# Binding a Strand and Its Flanking Helices on a Protein Tyrosine Phosphatase

The surface covered by the binder lay on a protein tyrosine phosphatase from the FCB group of bacteria. It comprised an exposed β-strand, the helices and loops beside it, and a helical stretch near the C-terminus.

Target sequence: MLAFAESQGITDVVNTVHYQHPKVETEEISYKRIKREVESLQRELDNNGIKINLHFGAEVFFLPNLLKIKDDPLSTFNHGKYMLIEFQTHQFPKNYKTQLFNLKMAGVIPIIAHPERYKPVQDNVNIVVEWLAAGCIIQVDAGSPLGYLGADSKKASEKILKNGWCQILGSDSHNNRKRNFCLKESIELIQKWVDYDTSILVNENPQAVIDGSPIQFDFEYSDEVKPNFFSRIKDRIGLI

Starting minibinder, 75 residues: SDDDDKKKIITFYFFIRIKDKGRISLKIYVFKFNLAEFKKDPDNMAKMEEILEELKEKYGPNATVKLYSSISPIN

Co-folded model of the target and the binder:
Amino acid sequence: MLAFAESQGITDVVNTVHYQHPKVETEEISYKRIKREVESLQRELDNNGIKINLHFGAEVFFLPNLLKIKDDPLSTFNHGKYMLIEFQTHQFPKNYKTQLFNLKMAGVIPIIAHPERYKPVQDNVNIVVEWLAAGCIIQVDAGSPLGYLGADSKKASEKILKNGWCQILGSDSHNNRKRNFCLKESIELIQKWVDYDTSILVNENPQAVIDGSPIQFDFEYSDEVKPNFFSRIKDRIGLI
Amino acid sequence: SDDDDKKKIITFYFFIRIKDKGRISLKIYVFKFNLAEFKKDPDNMAKMEEILEELKEKYGPNATVKLYSSISPIN
Repeated sequence: MLAFAESQGITDVVNTVHYQHPKVETEEISYKRIKREVESLQRELDNNGIKINLHFGAEVFFLPNLLKIKDDPLSTFNHGKYMLIEFQTHQFPKNYKTQLFNLKMAGVIPIIAHPERYKPVQDNVNIVVEWLAAGCIIQVDAGSPLGYLGADSKKASEKILKNGWCQILGSDSHNNRKRNFCLKESIELIQKWVDYDTSILVNENPQAVIDGSPIQFDFEYSDEVKPNFFSRIKDRIGLI
Repeated sequence: SDDDDKKKIITFYFFIRIKDKGRISLKIYVFKFNLAEFKKDPDNMAKMEEILEELKEKYGPNATVKLYSSISPIN
């Protein structure tokens, strides 16, 4: 019920389709086809007086072809600045970090979808720090810290959220009422853990992804291999 | 063993979360060492922890500062 979403103060809905997923029907999905479908639904909402703006994009299943597909507007929210990427749940492909780095260097910021759902992350949440270091941003499923996706996802998501490693909350629910309720509960819960206004996880930051503009995320990163002296480490991190 | 350590990297992450109500603010500094070389001086871990404490003093109550480490194969 799209009218309910308007009554809850939500003005924008982003729907992502699966892109190159091995378990999803591979019927031809194109930018033009999805755009026409979304425009048709938008006209129906407008004709019924429902004040909701529809957007679309893709959740790209990781394969070693990200540099190739980045030019498909469906894979990067039309603007080419962000790509929402998902992995298989049980292990990560060899050298996947290099592929993410190369995508970033090509001007496309990887967004890692629901890292709390991946077994390797559940076993070692510090993998998320490696993604942040590679220039990725992190999307957590809003249901995870609420326990809706199981205990392992809850534990991993709590660690990610309490550390401030997440920039975006999303939901895999196609029901707008359940999605909106889950997002509201989740930002209220997270607010108990962090100093920033958690509404940015569901408002400003997702809007920046749709627009292709910078996320409100002040981030500094550097690395160095084999520093010879600890004074060089101190200099690099600004202690001297 | 020592031979196994020559084929491994220890990576240190200094993670600094700045308190800011208007945005998420992070600084991450990464330092990588050959694990065998890092272990040659037993004081090296203590030196990393000293740097962590100096960072905590620099930022004071305005940040959360953590040190993470991981060990991985060179490939």

In the starting design, the binder's second strand paired with the target's backbone from Asp218 onward. Its first and third strands reached the target's Val129 and Trp165, while its third helix lay against the target's Phe230 and Ile233. All structures and outcomes here were computed, with changes in binding reflecting how a prediction model rated each variant's interface, and nothing was measured.

## Round 1: Asp20Ala and Arg23Lys

With Asp20Ala and Arg23Lys together, predicted binding was reduced relative to the starting design. The binder's Asp20, on the first strand, had only grazed the target's Asp195 and Tyr196, while Arg23, on the second, had rested against Gln216 and Asp218. The variant could not be placed reliably on the target, and neither substitution could be singled out. The starting design remained the running best.

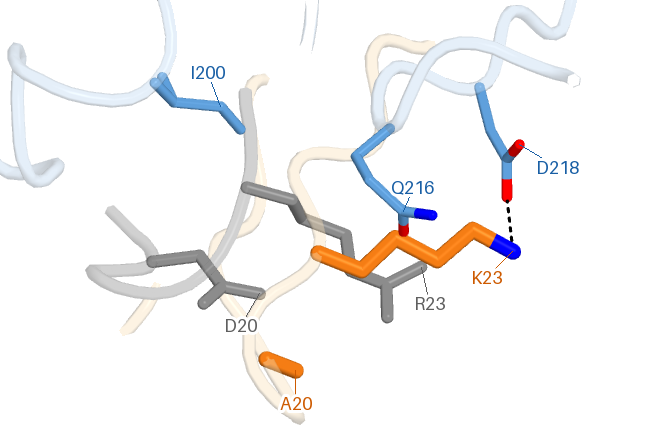
Asp20Ala and Arg23Lys near the target's Ile200, Gln216 and Asp218, with old side chains gray, new ones orange and target residues blue. Throughout, dashed lines are the polar contacts of just the one model drawn; the discussion ignores those that don't recur across predictions.

## Round 2: Ser25Thr and Leu26Ile

The pair Ser25Thr and Leu26Ile was favored by the calculation and became the running best. In the binder's second strand, Ser25 had scarcely reached the target's Asp218, whereas Thr25 lay against Glu220. Ile26 kept leucine's contacts with Phe217 and Phe219 and its backbone hydrogen bonds to Asp218 and Glu220. The binder's Tyr13 and Ile28 also gained contact with the target's Ala133, although Lys21 lost a backbone bond to Asp197.

Both new residues are β-branched, a shape that suits extended backbone and may have steadied the pairing. This round could not divide the credit.

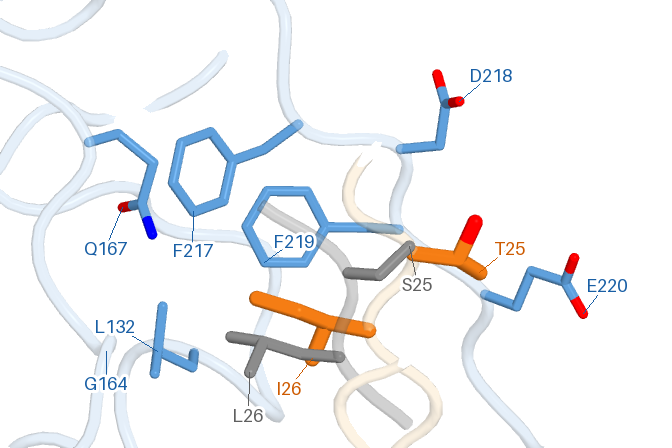
Ser25Thr and Leu26Ile beside the target's Phe217, Asp218, Phe219 and Glu220.

## Round 3: Ser69Glu

Ser69Glu had a positive predicted effect and was carried forward. Both residues at this third-strand position merely brushed the target's Asn126. Elsewhere, the binder's Arg17 gained contact with the target's Tyr196, but the local contacts did not explain the improvement.

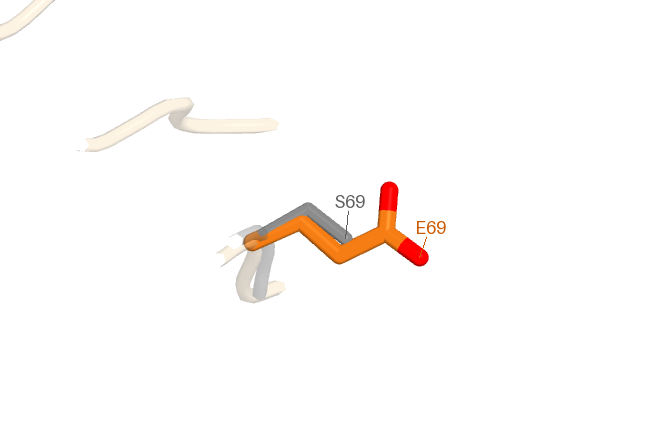
Ser69Glu, with no target residue close enough to be drawn.

## Round 4: Arg23Lys and Ile26Leu

Combining Arg23Lys with Ile26Leu was predicted to weaken binding greatly, and both were discarded. Lys23 preserved the salt bridge that arginine now made with the target's Asp218. Leu26 held its backbone bonds and touched the target's Phe219 but lost Phe217. Farther along, the binder's Val30 exchanged its backbone partner, the target's Val225, for Ser222 and Glu224, as in the starting design. The loss may therefore have involved how the whole strand was seated.

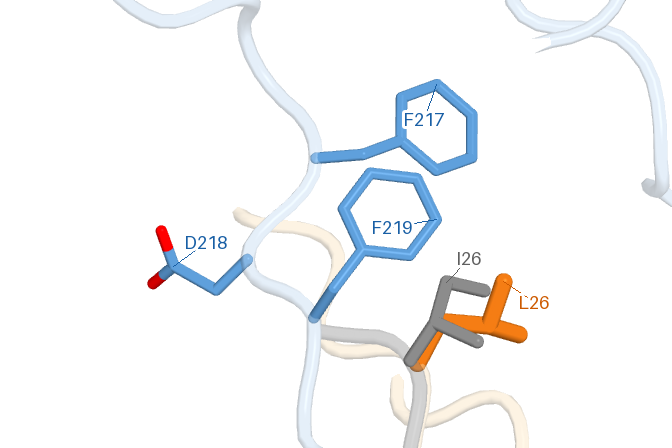
Ile26Leu beside the target's Phe217, Asp218 and Phe219.

## Round 5: Ile28Leu

Ile28Leu was strongly disfavored by the calculation, so isoleucine stayed. In the middle of the binder's second strand, Ile28 had fitted against the target's helical Leu132 and Ala133 while its backbone bonded to Glu220 and Ser222. With leucine, no dependable binding geometry emerged. Because the two side chains are isomers, the result suggested that branching mattered here beyond hydrophobic bulk.

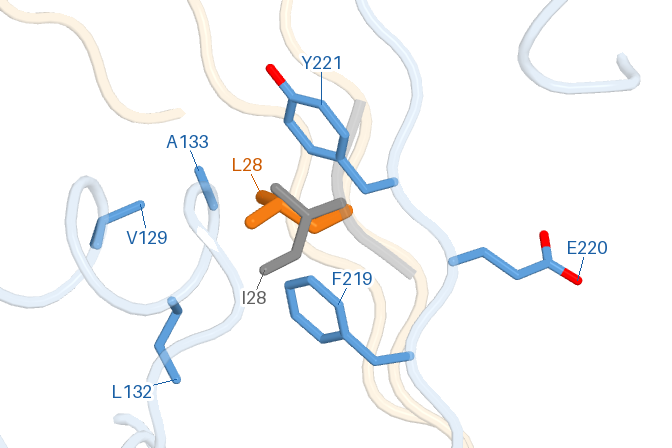
Ile28Leu among the target's Val129, Leu132, Ala133, Phe219 and Tyr221.

## Round 6: Ile26Tyr

Predicted binding was sharply reduced by Ile26Tyr, which was not kept. The tyrosine formed a hydrogen bond to the backbone of the target's Gly164 and still touched Phe217, but it lost Phe219 and the backbone bond to Glu220. The ring was probably a poor fit within the paired strand, and its new polar contact apparently did not compensate.

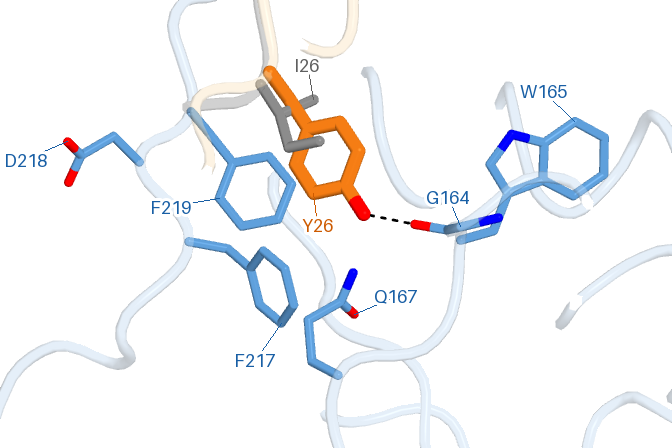
Ile26Tyr near the target's Gly164, Trp165, Phe217 and Phe219.

## Round 7: Tyr68His

Tyr68His was expected to hurt binding and left the running best in place. From the binder's third strand, Tyr68 had covered the target's Asn126, Val129 and Trp165 and hydrogen-bonded to Asn163. Histidine retained only Val129 and Trp165. The binder's Lys66 took up a bond to Asn163, but the shorter ring seemed unable to span the patch as tyrosine had.

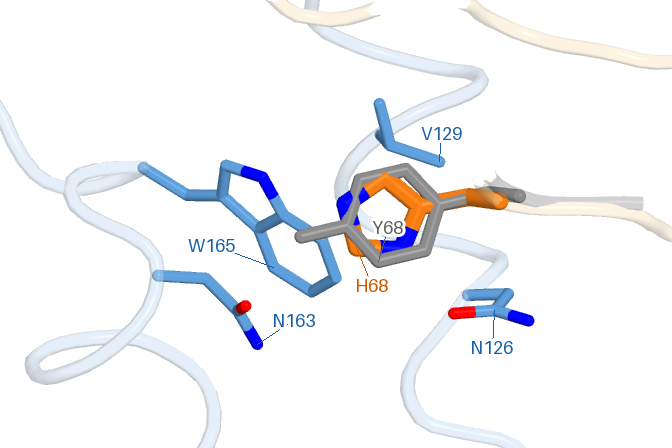
Tyr68His facing the target's Asn126, Val129, Asn163 and Trp165.

## Round 8: Lys32Ser

The calculation favored Lys32Ser, making it the new running best. Near the end of the binder's second strand, a salt bridge to the target's Glu224 gave way to a hydrogen bond with the same residue, and the backbone bond to Val225 persisted. The binder's Tyr68 also gained packing against the target's Asn163, and the backbone of Glu69 bonded to Asn126. Exposed salt bridges often contribute little, which may be why this one was dispensable.

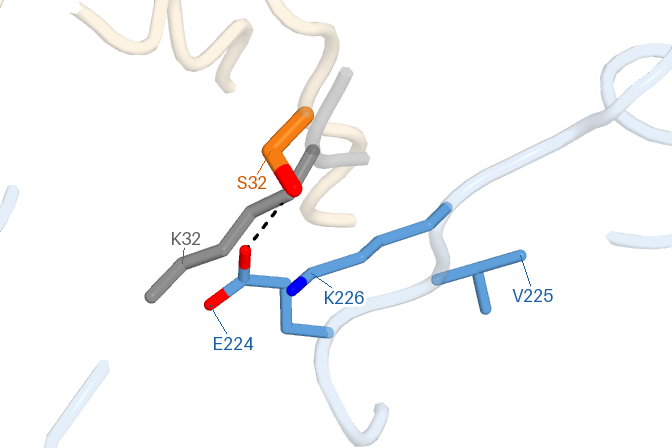
Lys32Ser beside the target's Glu224, Val225 and Lys226.

## Round 9: Ser32Thr

Ser32Thr had a strongly negative predicted effect, and serine was retained. Threonine reproduced serine's interactions with the target's Glu224 and Val225, so the contacts offered no explanation. Whatever β-branching contributed elsewhere on this strand, it was no general recipe.

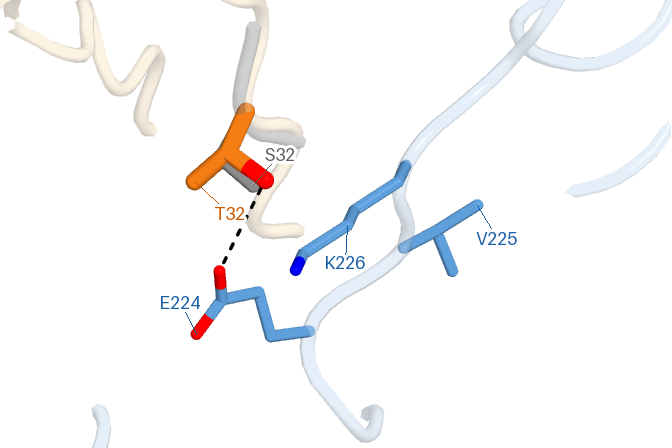
Ser32Thr alongside the target's Glu224, Val225 and Lys226.

## Round 10: Ile26Phe

Ile26Phe was predicted to weaken binding severely and was dropped. Isoleucine had nestled against the target's Phe217 and Phe219, whereas the phenylalanine variant yielded no trustworthy arrangement of the complex. Together with the tyrosine result, this suggested that the site accommodated a large ring poorly, despite its aromatic neighbors.

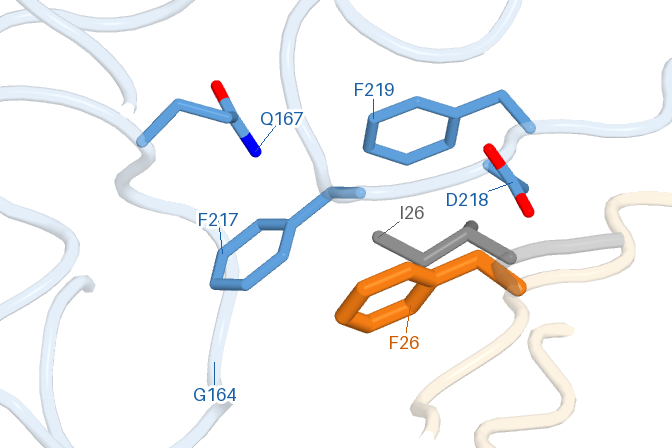
Ile26Phe near the target's Gly164, Gln167, Phe217 and Phe219.

## Round 11: Ser70Thr

Predicted binding was improved by Ser70Thr, which joined the running best. On the binder's third strand, Ser70 had hydrogen-bonded to the target's Glu130. Threonine gave up that bond and settled against Asn126 on the same helix. Its added methyl group may have provided a closer fit, worth more than an exposed hydrogen bond.

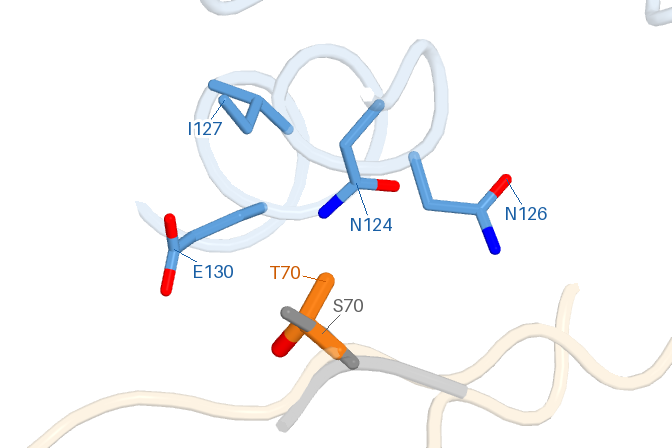
Ser70Thr near the target's Asn124, Asn126, Ile127 and Glu130.

## Round 12: Tyr13Lys

Tyr13Lys was expected to hurt binding badly and was set aside. Tyr13, on the binder's first strand, had lain across the target's Val129, Glu130 and Ala133. Lysine found no lasting partner, even though its charge complemented Glu130. The binder shifted, with Phe15 losing the target's Trp165 and Arg17 losing Asn163 and Tyr196. The broad ring had probably helped position the whole strand.

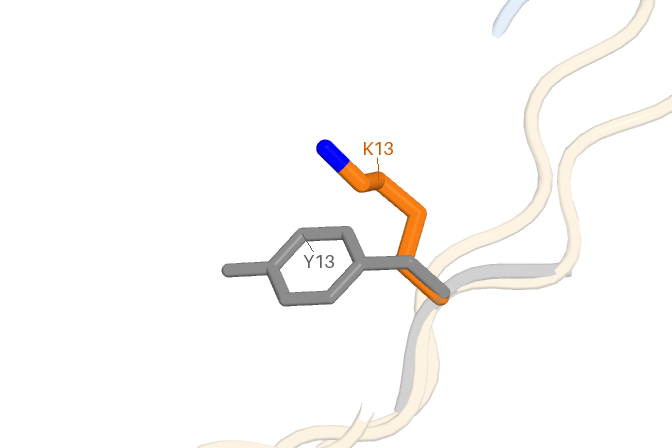
Tyr13Lys, with the old binder laid onto the new pose and no target residue close enough to be drawn.

## Round 13: Ile26Leu

On its own, Ile26Leu was heavily disfavored by the calculation, and Ile26 stayed. Leucine made the same contacts with the target's Phe217 and Phe219 and the same backbone bonds. Its binder neighbors suffered, however, as Ile24 lost the target's Phe217 and Thr25 lost Glu220. This isolated comparison suggested that isoleucine helped seat the surrounding strand, and that position 26 had contributed to the outcomes of rounds 2 and 4.

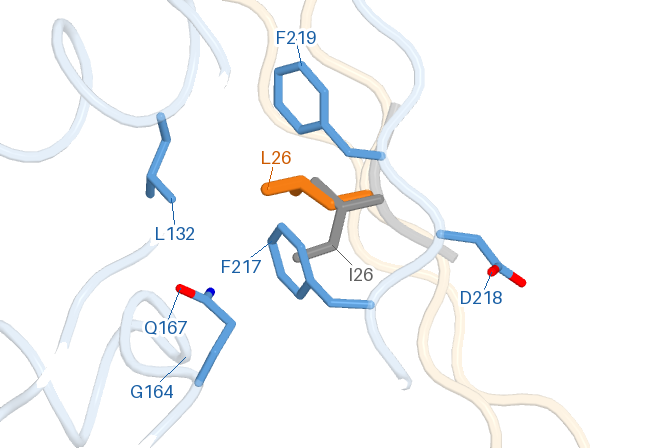
Ile26Leu among the target's Leu132, Gln167, Phe217 and Phe219.

## Round 14: Asn44Val

The predicted effect of Asn44Val was markedly negative, leaving the running best as it was. Asn44, on the binder's third helix, had rested against the target's Phe230. Valine met Ile237 instead as the binder moved, and the binder's Tyr29 lost its own contact with Ile237. Valine is poorly suited to helices and may have disturbed this one, although the contacts did not establish why the binder shifted.

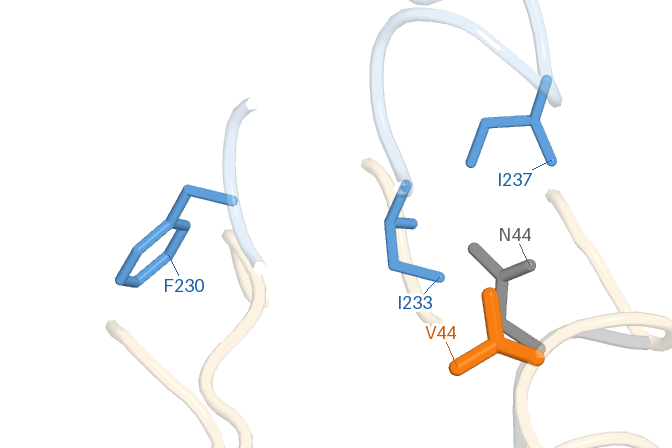
Asn44Val near the target's Phe230, Ile233 and Ile237.

## Round 15: Phe14Trp and Tyr68Ile

Phe14Trp with Tyr68Ile greatly reduced predicted binding, and neither was adopted. The binder's Phe14, on the first strand, had only skimmed the target's Ile233, and tryptophan made no persistent contact. Ile68 still touched the target's Asn126, Val129 and Trp165 but lost Asn163, while the binder's Val30 lost its backbone bond to Val225. Losing Asn163 echoed the histidine variant, though the tryptophan could also have been responsible for the decline.

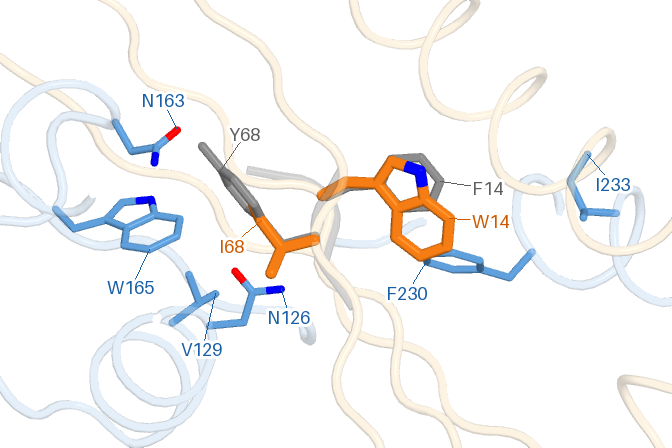
Phe14Trp and Tyr68Ile with the target's Asn126, Val129, Asn163, Trp165 and Ile233.

## Round 16: Tyr29Asn and Phe31Leu

Together, Tyr29Asn and Phe31Leu were predicted to weaken binding substantially and were not carried forward. On the binder's second strand, Tyr29 had contacted the target's Ser222 and Ile237, and Phe31 had sat among Val225, Pro227, Ile233, Arg236 and Ile237. Asn29 just reached Val225, Leu31 held no stable contact, and the binder changed position. Removing both rings probably stripped support from the target's C-terminal helix, but their separate contributions remained unknown.

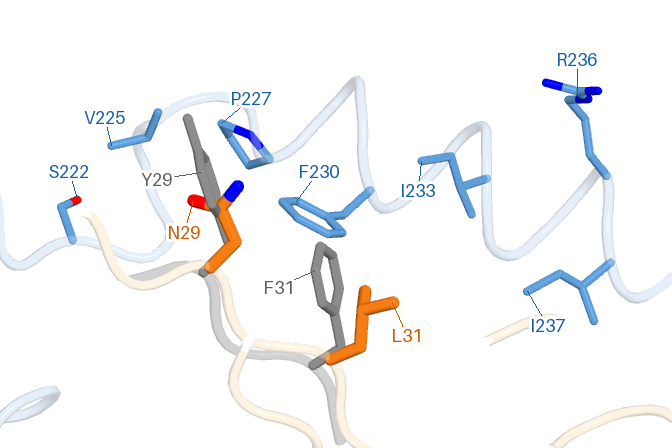
Tyr29Asn and Phe31Leu near the target's Ser222, Val225, Pro227, Ile233 and Ile237.

## What the predictions favor

The best design overall came from round 11 and carried Ser25Thr, Leu26Ile, Lys32Ser, Ser69Glu and Ser70Thr. Its predicted binding was much improved over the start, and its interface was modelled with confidence.

Final sequence: SDDDDKKKIITFYFFIRIKDKGRITIKIYVFSFNLAEFKKDPDNMAKMEEILEELKEKYGPNATVKLYETISPIN

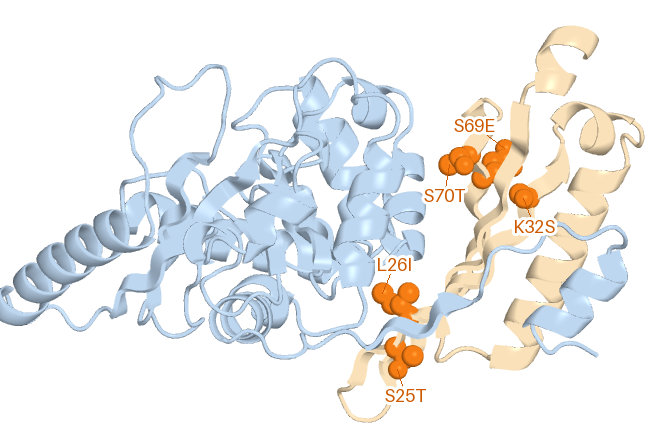
The whole final complex, with the target pale blue, the binder pale orange and side chains that differ from the start as orange spheres.

The predictions favor a binder strand, spanning positions 24 to 32, that pairs with the target's backbone between Asp218 and Val225. It does best with isoleucine at 26, against the target's Phe217 and Phe219, and at 28, against Leu132 and Ala133. Leucine at either position and aromatic rings at 26 are disfavored.

Around that strand, the calculation prefers the binder's Tyr13 over lysine on the target's Val129 and Ala133, and Tyr68 over histidine between Asn126, Asn163 and Trp165. The binder's Tyr29 and Phe31, tested only together, are best kept against the target's C-terminal region. The binder's Met48, Ile51 and Leu55 supply further hydrophobic contact there but were never varied, and nearby position 44 favors asparagine over valine.

At the margins, the predictions favor serine over lysine or threonine at binder position 32, threonine at 70 and, for unclear reasons, glutamate at 69. Threonine at 25 is supported only in combination with Ile26. Overall, they argue against trading a well-fitted side chain for extra bulk or an apparently complementary charge.